Engineer: The target is a cyclic nucleotide-binding domain protein from Leptospira: MSIPKKDNRINIFDFVNTVPTKTFKRGEIIVREGDPSNEKMYFILSGILSVGMGAPDQGNFHEVRKLSTGEFFGEIALISAHPRAMTVFIESDRAQLGILDKQNLIRIANSNPMFVYALLQTYVERLIEAEQKLKDLTEVSDGT

The starting minibinder is: SKEERVDILFEFLKLLVEYQYLREELEKEIFNGNSEEARKRYRKKVKKLAKKFEKAFEEHEDDLSEEVRKLFRRIKEVLERIVN

Here is the predicted structure of the unmutated complex.
Amino acid sequence: MSIPKKDNRINIFDFVNTVPTKTFKRGEIIVREGDPSNEKMYFILSGILSVGMGAPDQGNFHEVRKLSTGEFFGEIALISAHPRAMTVFIESDRAQLGILDKQNLIRIANSNPMFVYALLQTYVERLIEAEQKLKDLTEVSDGT
Amino acid sequence: SKEERVDILFEFLKLLVEYQYLREELEKEIFNGNSEEARKRYRKKVKKLAKKFEKAFEEHEDDLSEEVRKLFRRIKEVLERIVN
């Protein structure tokens, strides 16, 4: 596996093409804030998902960010003991997700250590972007 | 071969996943108007994670490829910026 292409990221899809996939419809909730871990994480093969606080099926959802093709979520509950931190649901008409349990995560990682490197590389980018966003939120007094 | 140090990579991944959890909790607290105290708790917890990361990196550095060491130095720099 070669070093990342134009923005130094490895394409995670190269490693997860053997995991089960499932197609979901608009409005389906994949994980709910506060739920215990079901020991799965998800890769977005196609579609747009919304991530945020609350319950979209109860009219009290606040979107924090969107996710789309090439991204993953649910890893906090899979890799750590924490409950689901946020709710994630399907915003596009359809979405196709790869589903990775702990056993397959370990199997893929042992066969292809660059998979774990790709996850780490993604976290570096997330860390940088999120810290900038938090600085913006803290410094922006909401325009008052 | 050197590629099998997956256990070390997972140790670091778990630290970063813990970081992501702390951030998402902070984002919720800021949204609820508790920014000052929430940020103070967050920086304190991230400082502890940064120390764990540094200790793990020092312990395993010689077992890592140069590419992985470079990535981990980048992570260290970002974590240090957060706690400053």

Analyst: All structures and binding changes here are computed predictions, not laboratory measurements.

Engineer: Does L13F/L26T, in the binder's first helix, reduce affinity?

Analyst: No, predicted affinity seems steady, so the starting design remains the current lead. Like leucine, Phe13 lies against target Ile79, Leu120 and Tyr123, though it misses Leu119. Thr26 gives up leucine's contact with target Leu134.

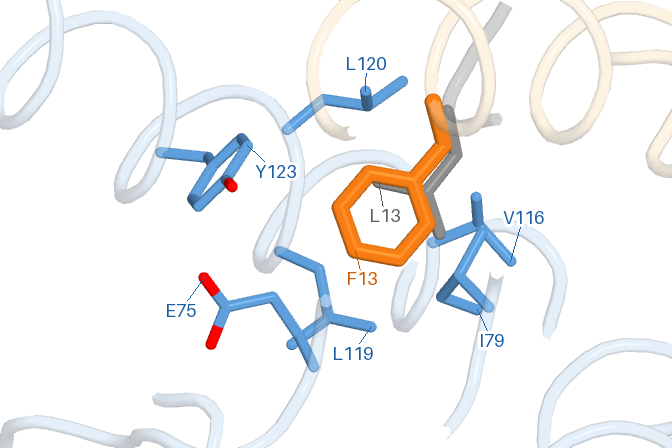
L13F near target Ile79, Leu120 and Tyr123, with the old side chain gray, the new one orange and target residues blue. Throughout, dashed lines are the polar contacts of just the one model drawn; the text counts only contacts that most of the models share.

Engineer: Does L13Y/L16S/E25K/I82L improve binding?

Analyst: No, predicted binding is far worse. Tyr13 and Ser16 keep their target neighbors, Lys25 has no stable partner, and third-helix Leu82 still meets target Glu131. Binder Val17 and Gln20 lose target Tyr123. Hydroxyl groups may suit this greasy patch poorly, but no replacement is isolated.

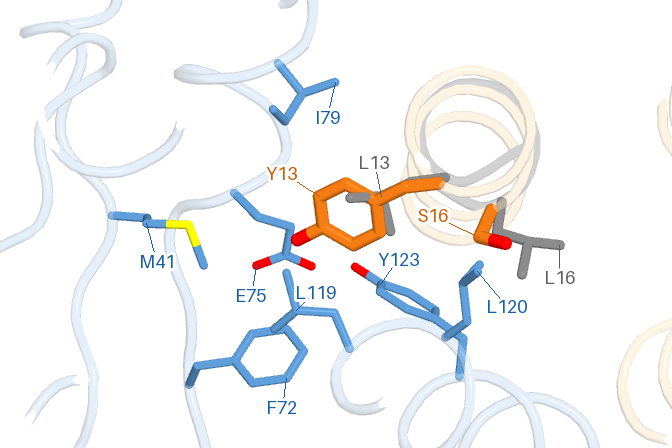
L13Y and L16S near target Ile79, Leu119, Leu120 and Tyr123.

Engineer: Is V17I/R23V/S35N/E67K beneficial, detrimental or neutral?

Analyst: Neutral, as modelled. Ile17 keeps valine's target neighbors: Glu75, Ile76, Ile79 and Tyr123. Val23 trades a salt bridge to target Glu131 and a backbone hydrogen bond to Ala130 for nonpolar contact with Leu134. Second-helix Asn35 stays clear of the target, while third-helix Lys67 settles against its Tyr117.

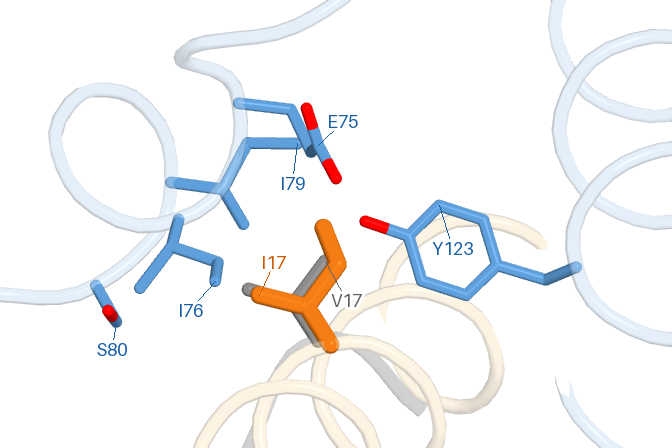
V17I beside target Glu75, Ile76, Ile79 and Tyr123.

Engineer: Does K28I/V68T weaken binding?

Analyst: No, it is expected to hold steady. Ile28 gives up lysine's salt bridge to target Glu33 and hydrogen bond to the Ala85 backbone, resting against Met53, Ala85 and Met86, which may compensate. Third-helix Thr68 only grazes target Tyr117, where valine made fuller contact.

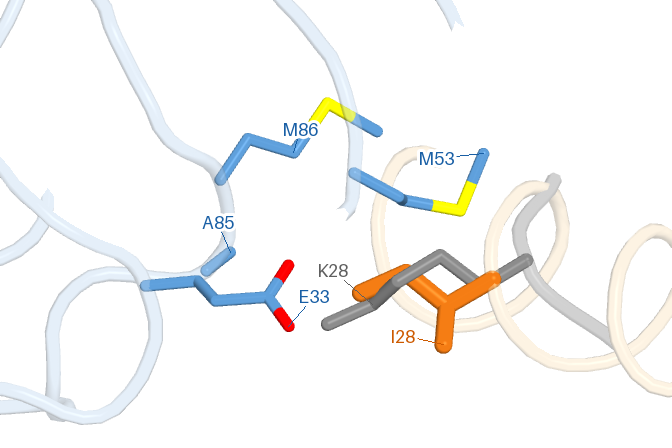
K28I near target Glu33, Met53, Ala85 and Met86.

Engineer: Does E24D/V78A improve binding?

Analyst: Yes, the prediction improves, and this mutant becomes the current lead. First-helix Asp24 keeps the salt bridge to target Arg65, and third-helix Ala78 keeps target Leu127 but loses Ile128. Binder Leu9, Leu13 and Glu27 newly reach target Pro113, Val116 and Val64, respectively. The shorter side chains may let the helices settle closer.

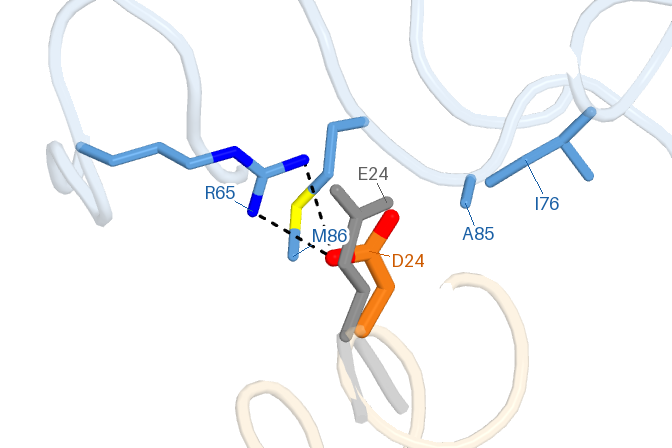
E24D near target Arg65, Ala85 and Met86.

Engineer: How would you label E67Q/A78R?

Analyst: Detrimental, by prediction. Gln67 gains firmer contact with target Tyr117. Arg78 reaches target Ile128 and pairs with Glu131, but binder Tyr19 and Arg23 lose their bonds to that glutamate. The bulky arginine may displace existing interactions.

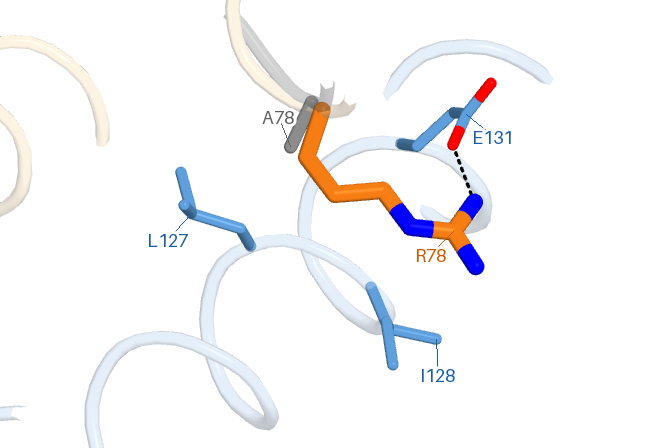
A78R beside target Leu127, Ile128 and Glu131.

Engineer: Does Y19L/I82Y reduce affinity?

Analyst: Yes, predicted affinity falls. First-helix Leu19 retains target Leu127 but cannot hydrogen-bond to Glu131, a role Tyr82 takes over. Contacts with target Pro113, Val116 and Glu75 slip, suggesting a poorer fit along the first helix.

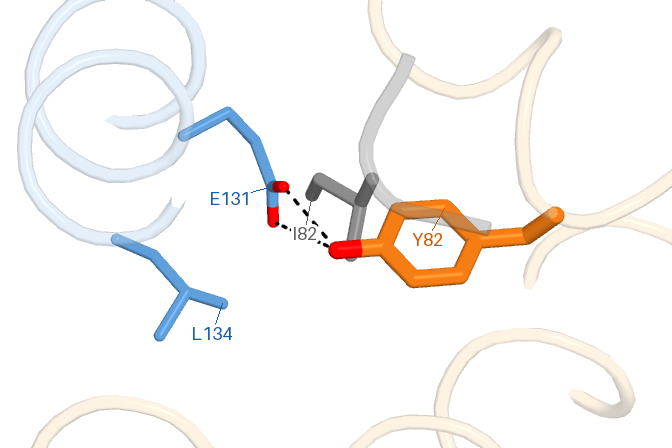
I82Y near target Glu131 and Leu134, with the old binder laid onto the new pose.

Engineer: Does L16N/E67A strengthen binding?

Analyst: No, modelled binding is worse. Leu16 touches target Leu120 and Tyr123, whereas Asn16 keeps only Tyr123. Ala67 rests against target Tyr117. As with serine, a polar residue at binder position 16 may cover this hydrophobic surface poorly.

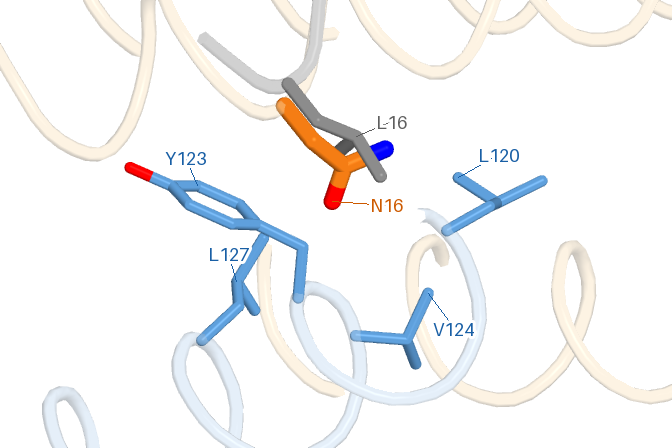
L16N near target Leu120, Tyr123 and Leu127.

Engineer: Which label fits Y19E/L71A?

Analyst: Strongly detrimental, as computed. Third-helix Leu71 spans target Tyr117, Leu120, Gln121 and Val124, while alanine merely brushes Tyr117 and Val124. Glu19 loses the hydrogen bond to target Glu131 and puts a negative charge against nonpolar Leu127. Either could be costly.

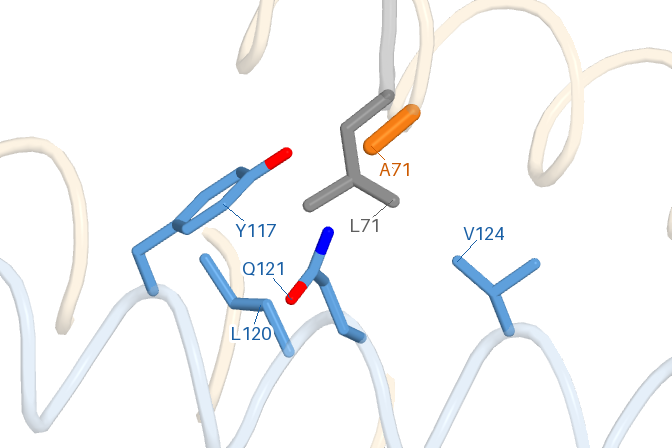
L71A facing target Tyr117, Leu120, Gln121 and Val124.

Engineer: Does L9I/K14E/Y19L/R23I, all in the first helix, lower affinity?

Analyst: Yes, predicted affinity drops sharply. Ile9 keeps target Val116 but loses Pro113 and Leu120, while Glu14 stays against target Ile79. Leu19 and Ile23 forfeit their bonds to target Glu131. Valine is tolerated at binder position 23, so thinner hydrophobic packing may matter more than that lost salt bridge.

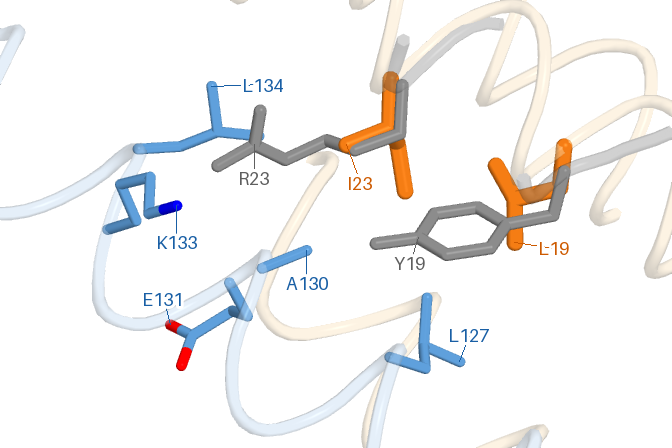
R23I and Y19L near target Leu127, Ala130 and Glu131.

Engineer: Does R23K/R39I improve binding?

Analyst: No, the prediction is roughly neutral. Lys23 loses the salt bridge to target Glu131 and approaches the like-charged Arg65. Second-helix Ile39 keeps target Leu134 and adds Thr138. Binder Tyr19 and Tyr42 also lose hydrogen bonds to Glu131, which therefore look dispensable.

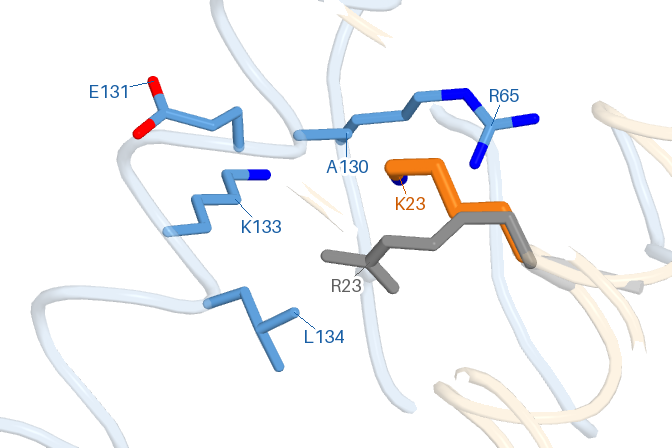
R23K near target Arg65, Ala130 and Glu131.

Engineer: Is L13F/K28R/R39I/E67R beneficial, detrimental or neutral?

Analyst: Beneficial, as predicted, and it becomes the current lead. Phe13 loses target Val116 but adds Phe72 and Glu75. Arg28 preserves the links to target Glu33 and Ala85, and Ile39 stays against Leu134. Arg67 lies along target Met114 and Tyr117, which glutamate hardly reaches. Broader coverage may help, though L13F and R39I each also appear in neutral mutants.

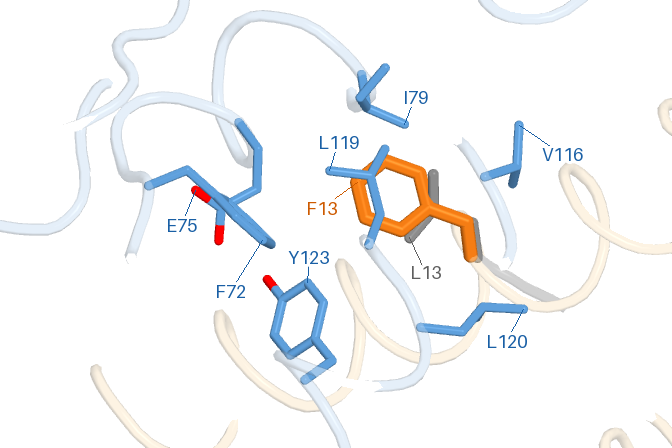
L13F among target Phe72, Glu75, Ile79, Leu120 and Tyr123.

Engineer: Does F13A/L16K/Y19R/D24P reduce affinity?

Analyst: Yes, predicted affinity falls steeply, and no reliable bound arrangement emerges, so the new contacts are unknown. Losing the ring, placing charges by target Tyr123 and Leu127, and putting proline inside a helix could all contribute.

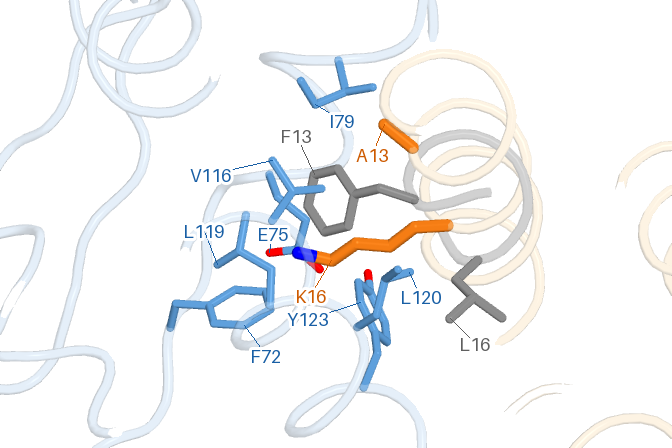
F13A and L16K near target Ile79, Leu120 and Tyr123, with the mutant laid onto the earlier design's pose.

Engineer: Does F13Q/V68R improve binding?

Analyst: No, computed binding is far worse. Gln13 retains target Leu119, Leu120 and Tyr123 but loses Phe72, Glu75 and Ile79. Arg68 still meets target Tyr117, while binder Arg67 loses Met114. A polar amide probably fills the ring's hydrophobic site poorly, although Arg68 may share the cost.

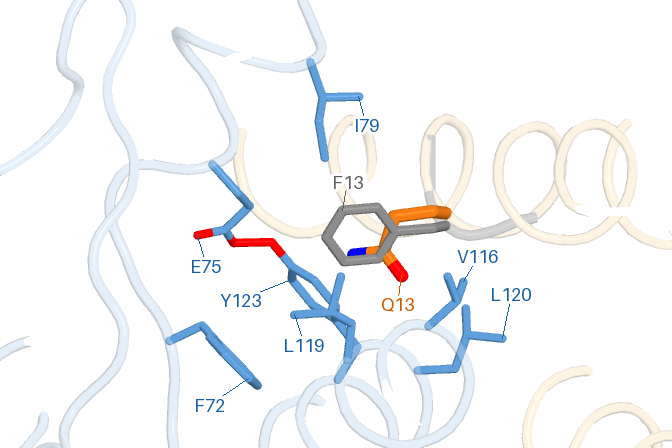
F13Q near target Phe72, Ile79, Leu120 and Tyr123.

Engineer: What label suits L26R/R67L?

Analyst: Detrimental, as modelled. Arg26 loses target Leu134, and Leu67 keeps Tyr117 but cannot reach Met114. Since Thr26 also loses Leu134 in a neutral mutant, the shorter reach at binder position 67 may matter more.

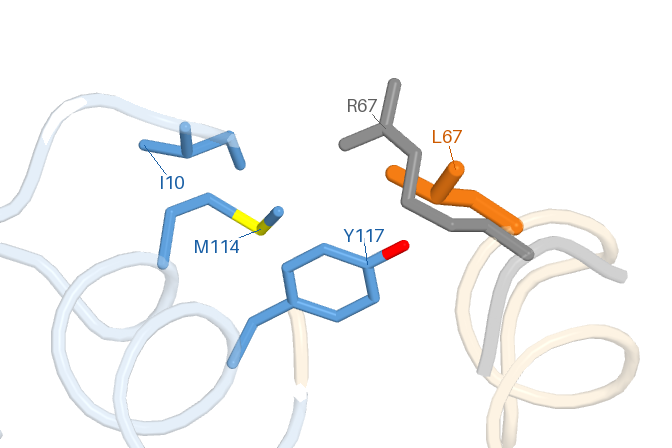
R67L near target Met114 and Tyr117.

Engineer: Does V17A/L71I weaken binding?

Analyst: Yes, binding is expected to weaken. Ala17 only skims valine's target neighbors, Ile71 loses target Val124, and binder Glu18 loses its hydrogen bond to target His82. Both sites may need fuller packing.

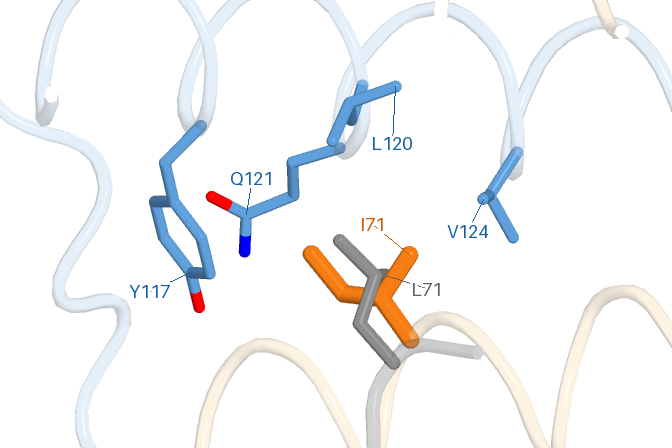
L71I facing target Tyr117, Leu120, Gln121 and Val124.

Engineer: Does L16M/Y19F improve binding?

Analyst: Yes, predicted binding improves, making this the current lead. Met16 extends from target Tyr123 to Leu120 and Leu127. Phe19 gives up the hydrogen bond to target Glu131, keeps Leu127 and adds Ala130. Wider nonpolar contact seems to outweigh the lost bonds, including binder Arg23's bridge to Glu131.

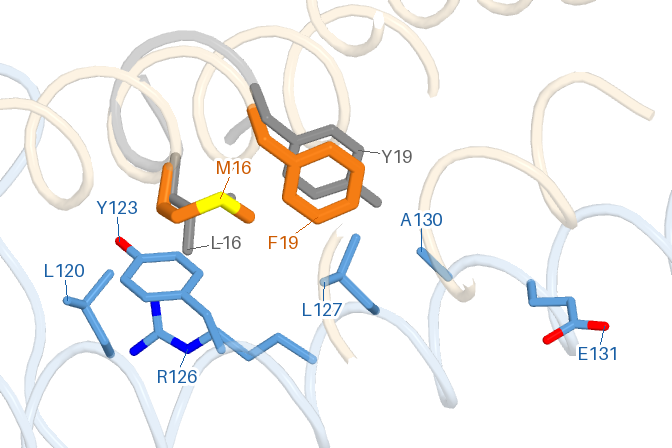
Y19F and L16M near target Leu120, Tyr123, Leu127 and Ala130.

Engineer: Which design is best overall?

Analyst: That last mutant, carrying L13F/L16M/Y19F/E24D/K28R/R39I/E67R/V78A, is predicted to bind far better than the start: SKEERVDILFEFFKLMVEFQYLRDELEREIFNGNSEEAIKRYRKKVKKLAKKFEKAFEEHEDDLSERVRKLFRRIKEALERIVN

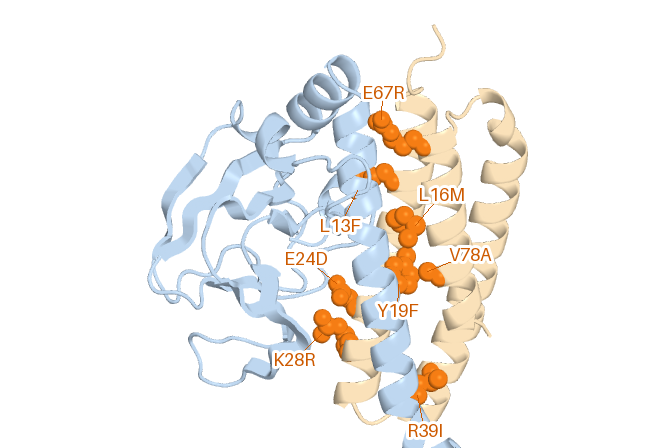
The final complex, with the target pale blue, the binder pale orange and side chains that differ from the start as orange spheres.

Engineer: What does this target want from a binder?

Analyst: The predictions favor broad hydrophobic coverage of target Ile79, Leu120, Tyr123 and Leu127. On the binder, that means Leu9, phenylalanine or leucine at 13, methionine or leucine at 16, valine or isoleucine at 17, an aromatic ring at 19, and Leu71.

Around that core, they favor binder Asp24 pairing with target Arg65, Arg28 with Glu33, a long Arg67 reaching Met114 and Tyr117, and a small residue at 78.

They disfavor polar or charged side chains at binder positions 13, 16 and 19, shrinking 17 or 71, and giving up packing for bonds to target Glu131. Because the replacements come in groups, each single-position preference remains an inference.